Substitutions in a minibinder against an MbcA/ParS/Xre antitoxin

The target is an MbcA/ParS/Xre antitoxin family protein from Marinimicrobium.

Target sequence: MNRNEAETSDNEERRRVERLAIHILGGDDISNRWMNAPCKALDGLAPTEALKDTEGVKAVEELLYRIDAGFSA

Starting binder sequence: PSAFEYYLTKFELRELIRLMIPELKNENPRLLERLERFIRGGYDSYEDLQVIYELLATNYPERVERIVRIIKAQS

This is the structural model for those sequences.
Amino acid sequence: MNRNEAETSDNEERRRVERLAIHILGGDDISNRWMNAPCKALDGLAPTEALKDTEGVKAVEELLYRIDAGFSA
Amino acid sequence: PSAFEYYLTKFELRELIRLMIPELKNENPRLLERLERFIRGGYDSYEDLQVIYELLATNYPERVERIVRIIKAQS
């Protein structure tokens, strides 16, 4: 079975962020809608689009942690 | 027009979030807790308010639109 390790790693990071979103946002449905909607904080990209590169993964995670902290940092 | 077409000021975004809190009581209590902390917690940026607005508008579009119309009617 031949797997591209870079693509596998990108998929694992995407799934990790997806699981984080479900946990923080409180459910599969709300998370999926958020992940697929354009977001001004991501320069108009949906989180699923931003997750295609490393800088986007960091940006999406930061948004999720800001939501989780209640934006009170 | 949809909730995404409205321009909301920082004050209006904060009012929208405050008015959404009772809407979430029986639907997403974890998100409700975070929003309550956000409103109590003090300093917020326009960018932070926009993130919350987009989350709410995406997931509760009819309620957000109703509340936006109420807020805009008060001006």

Every structure and effect described here comes from computational prediction rather than measurement.

The first step, E54->S + N59->F in the binder's third helix, is predicted to destabilize the complex. In the starting design, E54 hydrogen-bonds to the backbone of target K40, while N59 bonds to the backbone of target I30 and lies against R33. The variant cannot be placed reliably on the target, so neither substitution can be singled out. The starting design remains the reference, the best so far, on which each step is built.

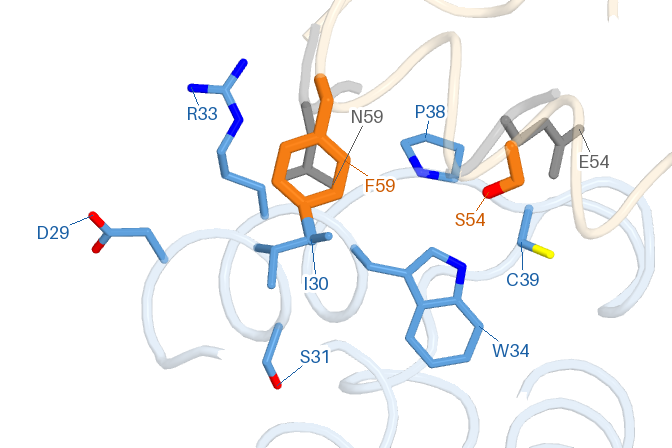
E54->S + N59->F near target I30, R33, W34 and P38, with old side chains in gray, new ones in orange and target residues in blue. In every panel, a dashed line is a polar contact in that particular model; the description keeps to bonds found in a majority of the models.

With R34->L + I52->Y, predicted binding is much stronger. In the binder's second helix, position 34 gives up a salt bridge to target D68 and now touches L25, I67 and D68. Binder R30 takes over the salt bridge and also bonds to the backbone of target I24. In the third helix, tyrosine keeps isoleucine's contact with target F71 and adds packing and a hydrogen bond to the backbone of I67. A ring with a polar tip plausibly suits this mixed surface, although the credit belongs to the pair. Both substitutions enter the reference.

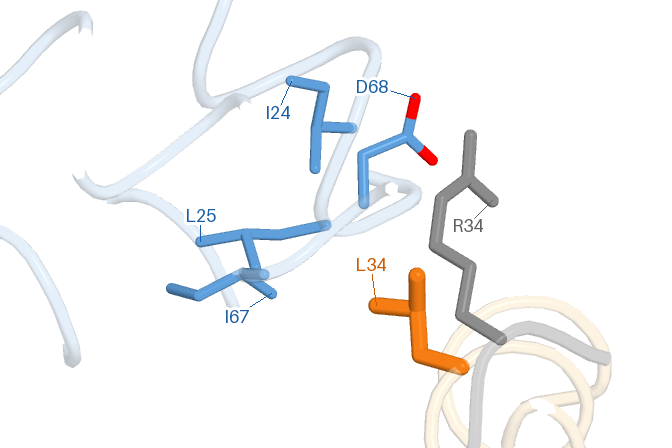
Binder R34->L beside target I24, L25, I67 and D68.

F38->S + L55->E is predicted to destabilize the complex severely and leaves no dependable binding arrangement. Binder F38 normally covers target G70 and F71, and binder L55 sits among target L25, I30 and W34. Removing an aromatic ring from one nonpolar patch and bringing a charge to another could each be costly. The reference is unchanged.

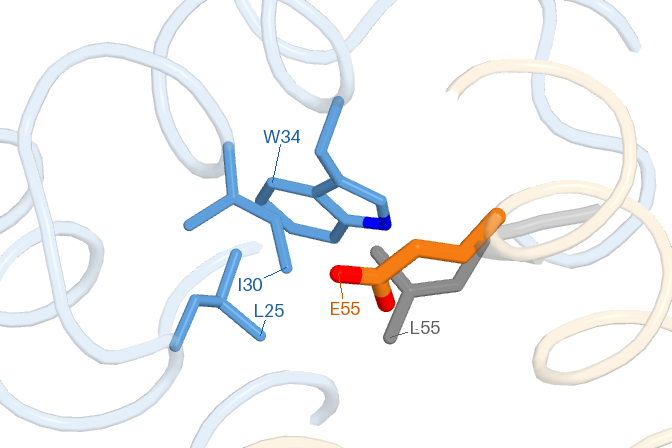
Binder L55->E with target L25, I30 and W34, the variant laid onto the earlier design's pose.

Predicted binding is much weaker with E5->M + L31->Y, which is set aside. Methionine cannot keep the salt bridge from binder E5, in a loop, to target K40. Tyrosine at 31 touches target I30 as leucine did, but binder L55 loses I30 and binder F38 loses target G70, while binder E54 gains target C39. The missing charge pair or crowding by the larger ring may be responsible.

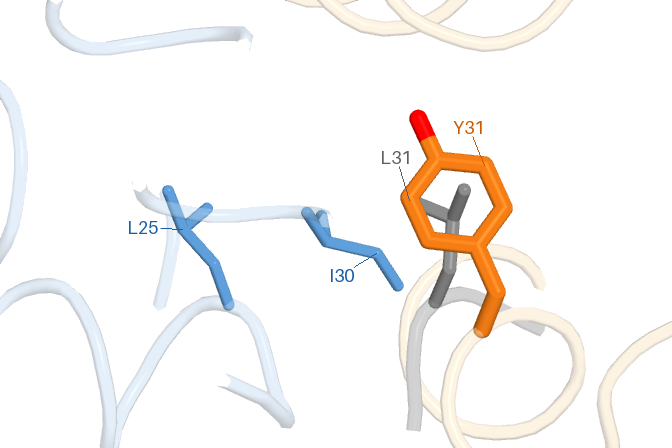
Binder L31->Y beside target L25 and I30.

L34->M + Y52->L also gives much weaker predicted binding and is not kept. Methionine retains target L25 but trades I67 and D68 for F71. Leucine at 52 touches only F71, lacking both the reach and the hydroxyl with which tyrosine engaged I67. Binder R37 also loses a salt bridge to target D68, and binder F38 leaves target G70. The common thread appears to be a looser hold on target I67 and D68.

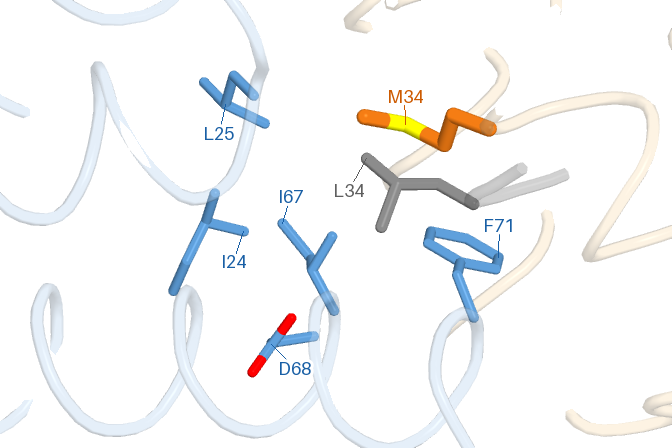
Binder L34->M with target I24, L25, I67, D68 and F71.

The step E47->D + T58->V, in the third helix, is predicted to stabilize the complex, and both substitutions are carried forward. Neither acid at 47 makes a lasting contact with the target, and valine at 58 meets the same target residues as threonine, R33 and A37. Exchanging a hydroxyl for a methyl may suit alanine and the aliphatic part of arginine, but the unchanged contacts do not explain the gain.

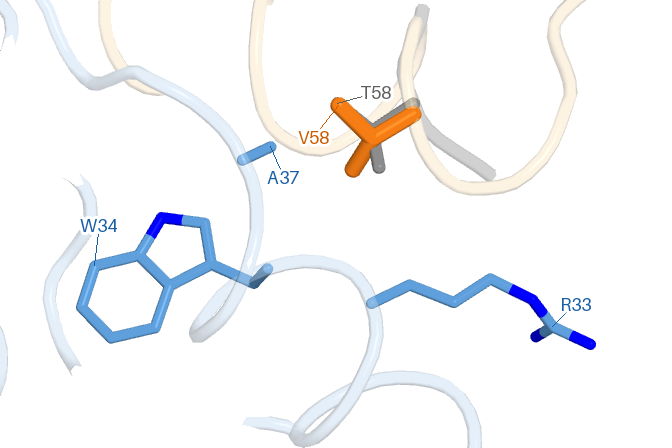
Binder T58->V beside target R33, W34 and A37.

A large predicted destabilization follows N28->K + E54->M, so the reference stands. Binder N28, in a loop, only skims target L25, G26 and I30, and lysine settles against I30. Methionine at 54 cannot reproduce glutamate's hydrogen bond to the backbone of target K40 and merely grazes A37 and P38. Binder Q50 also loses touch with K40. Release of this target loop is a plausible cause, though the lysine may contribute.

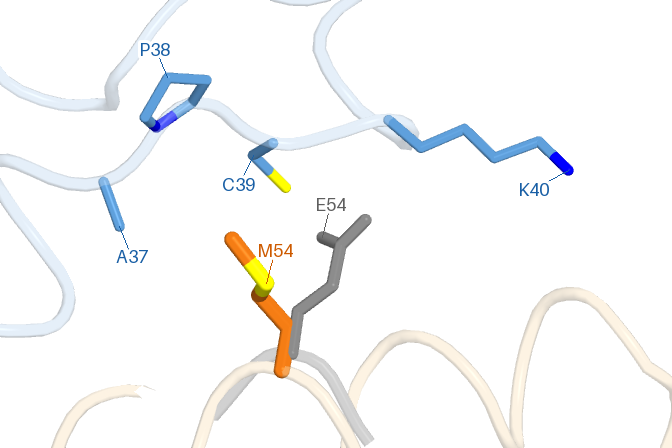
Binder E54->M near target A37, P38, C39 and K40.

R30->F + D48->Q makes predicted binding much weaker and is dropped. Phenylalanine stays against target G26 but forfeits arginine's salt bridge to D68 and its bond to the I24 backbone. In the third helix, glutamine replaces aspartate's salt bridge to target R66 with a bond to that residue's backbone. Target F71 loses contact with binder positions 38, 48 and 51, and binder L34 leaves target L25. Although binder E54 gains packing against target K40, the charge pairs seem to help hold the nonpolar surfaces together.

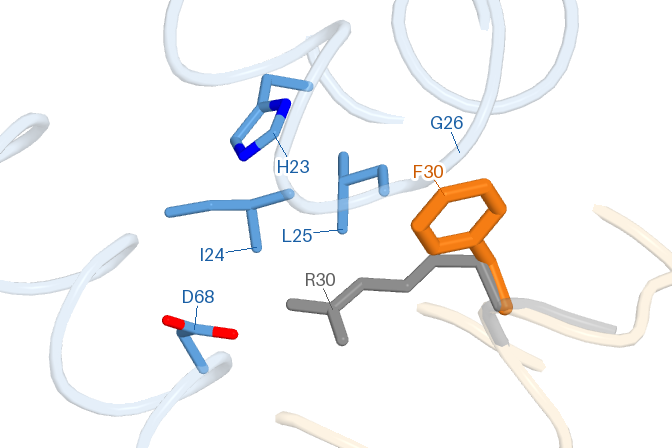
Binder R30->F with target H23, I24, G26 and D68.

The single substitution G41->S, in the second helix, is predicted to destabilize the complex greatly and is not adopted. Glycine has no persistent target contact, whereas serine touches target F71 and the binder takes up a different pose. The original arrangement may leave no room for a side chain here. An added contact need not be a gain.

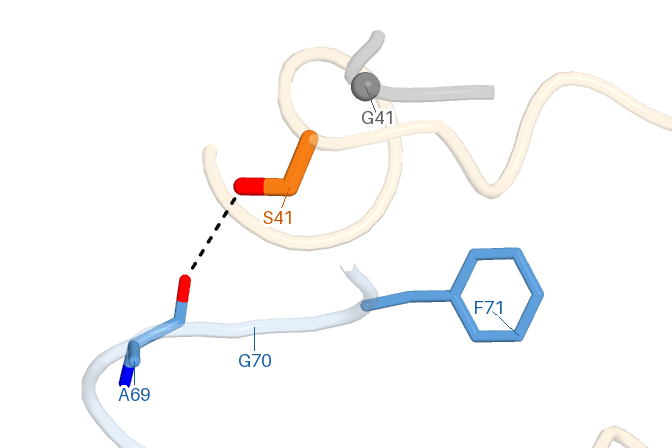
Binder G41->S near target A69, G70 and F71.

For R30->M + N59->S, predicted binding is weaker, and the reference holds. Methionine keeps target G26 but, like phenylalanine, loses the polar links to I24 and D68, and binder L34 also leaves D68. Serine gives up asparagine's hydrogen bonds to target I30 and R33 and only brushes them, while binder V58 gains a backbone bond to R33 and contact with target W34. Both steps that remove R30 fare worse, which suggests a role for it without isolating one.

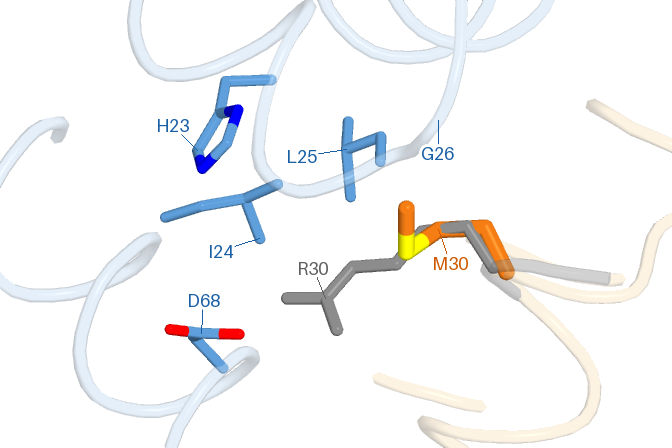
Binder R30->M beside target H23, I24, G26 and D68.

R40->A leaves predicted binding essentially unchanged. Neither side chain at this second-helix position engages the target consistently, so the arginine appears dispensable for recognition. With nothing gained, the reference keeps R40.

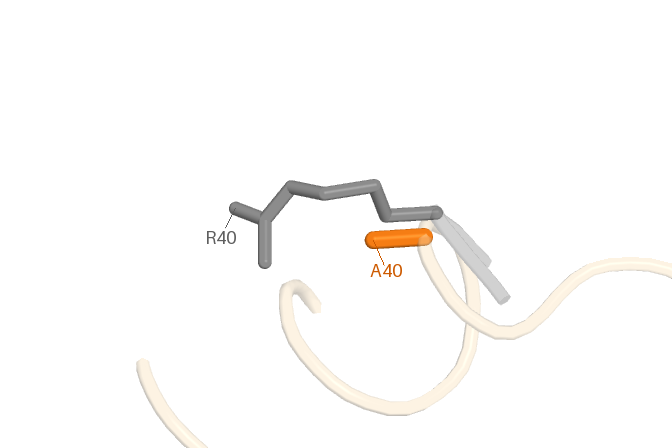
Binder R40->A, with no target residue close enough to be drawn.

On its own, N59->F is predicted to destabilize the complex, and it is left out. Phenylalanine lies against target I30 and R33, as asparagine does, but cannot hydrogen-bond to either. A bulky ring may fit poorly at the end of the third helix, with nothing to offset the lost bonds. It could therefore account for some of the first step's result.

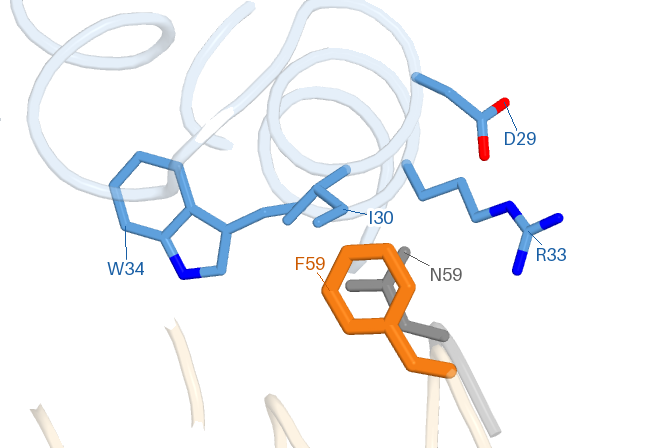
Binder N59->F near target D29, I30, R33 and W34.

E54->Y + L55->Q brings much weaker predicted binding, with no well-defined placement of the binder, and is discarded. The substitutions remove the glutamate that bonds to the backbone of target K40 and put a polar amide where leucine meets target L25, I30 and W34. Burying that amide would probably be unfavorable, but the two effects cannot be separated.

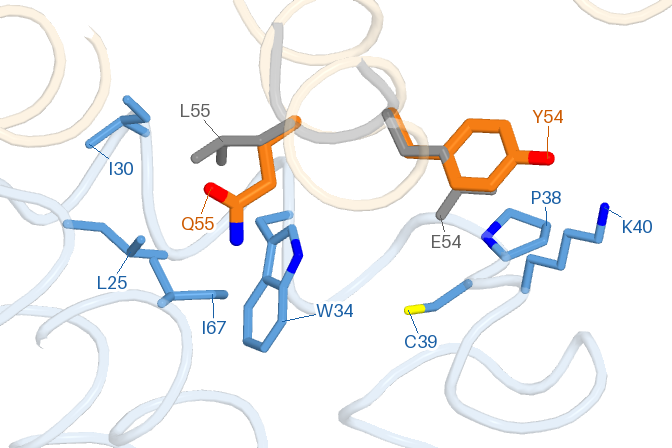
Binder E54->Y + L55->Q with target L25, I30, W34 and K40, the variant laid onto the earlier design's pose.

L55->Y alone is predicted to destabilize the complex sharply, so leucine stays. Again the binder finds no reliable position, and this time one substitution is responsible. Together with the glutamate and glutamine variants, the result suggests that target L25, I30 and W34 call for a side chain that is both nonpolar and moderate in size.

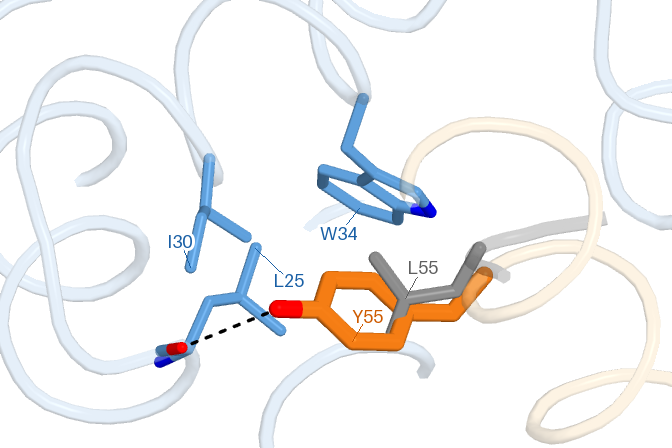
Binder L55->Y with target L25, I30 and W34.

With N59->G, predicted binding is stronger, and glycine joins the reference. Asparagine's side-chain bonds to target I30 and R33 disappear, but the backbones of binder G59 and V58 now both bond to R33. V58 shifts from target A37 to W34, and binder N28 bonds to the backbone of target L25, although binder L34 loses target L25 and I67. Glycine can adopt backbone angles that other residues resist, which may let the helix end settle against R33. Serine and phenylalanine lack that freedom, and asparagine's bonds are evidently replaceable.

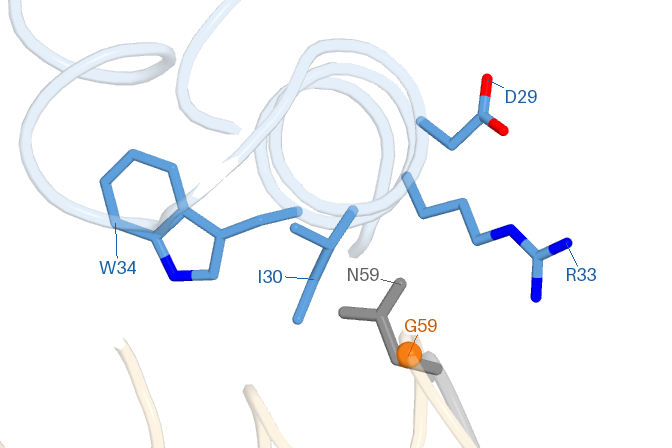
Binder N59->G near target D29, I30, R33 and W34.

R37->K + Q50->F has no appreciable effect on predicted binding and is not carried forward. Lysine preserves arginine's bond to the backbone of target D68 and adds contact with A69. Phenylalanine rests against target K40 much as glutamine does. Each replacement seems able to do the job of the original.

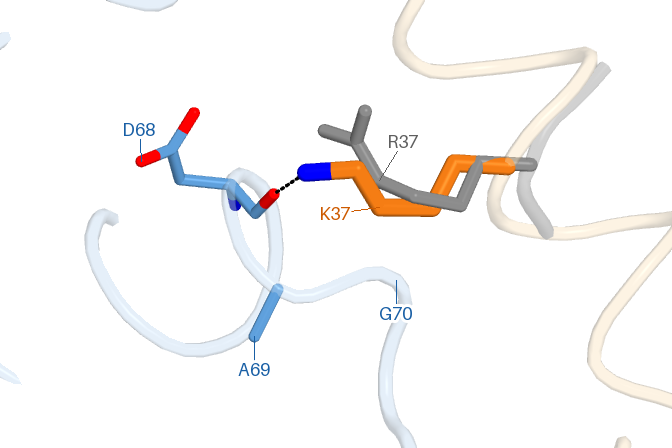
Binder R37->K beside target D68, A69 and G70.

Predicted binding is also about the same with L34->S + E54->R, leaving the reference in place. Serine loses leucine's contact with target I24 but bonds to the D68 backbone. Arginine exchanges glutamate's bond to target K40 for bonds to the backbone of W34, A37 and P38, and lies against A37 and C39. Meanwhile binder R30 moves from target G26 and the I24 backbone to engage H23 and lean on I24. Gains and losses may cancel, but together these positions tolerate quite different chemistry.

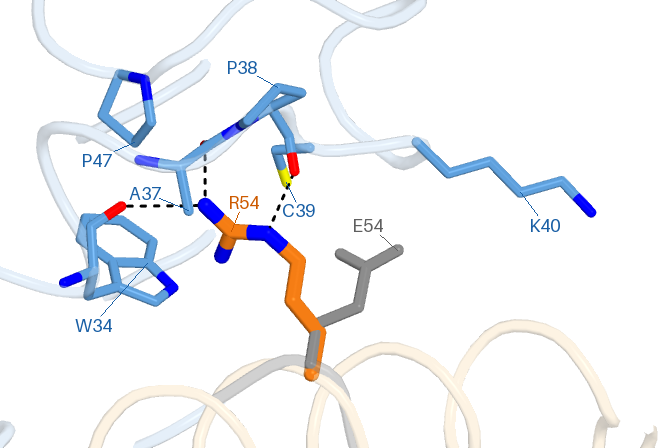
Binder E54->R with target W34, A37, P38, C39 and K40.

The best design overall carries R34->L + E47->D + I52->Y + T58->V + N59->G. Its predicted binding is much stronger than that of the starting design, and its interface is modelled with confidence.

Final binder sequence: PSAFEYYLTKFELRELIRLMIPELKNENPRLLELLERFIRGGYDSYDDLQVYYELLAVGYPERVERIVRIIKAQS

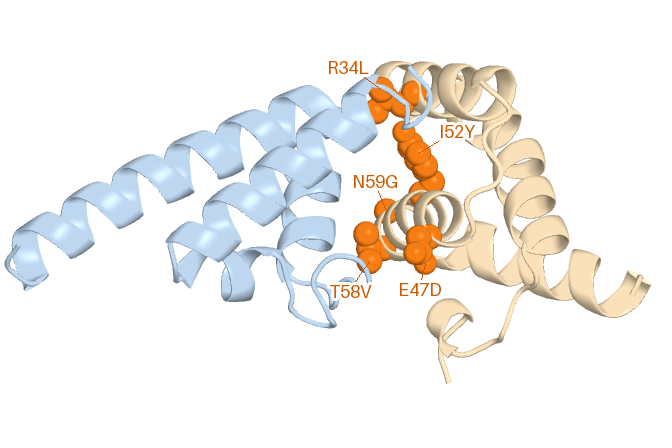
The whole final complex, with the target in pale blue, the binder in pale orange and side chains that differ from the start as orange spheres.

The predictions favor a binder that covers two nonpolar patches on this target. Target L25, I30 and W34 take leucine at binder position 55, where larger or polar replacements are best avoided. The patch around target L63, I67 and F71 is covered by binder F38, V51 and Y52, with the tyrosine also bonding to the I67 backbone.

Around these patches, the predictions favor arginine at binder position 30 facing target D68 and aspartate at 48 facing target R66, though both were replaced only alongside other substitutions. Position 54 appears to need a long polar side chain that can bond to the backbone in or near the target's 37–40 loop. Valine at 58 and glycine at 59 suit target R33, whereas phenylalanine at 59 is disfavored. Binder position 41 is best left as glycine, since even serine alters the modelled pose. Binder positions 34, 37, 40 and 50 allow some latitude, provided that the neighboring charge pairs and nonpolar contacts survive.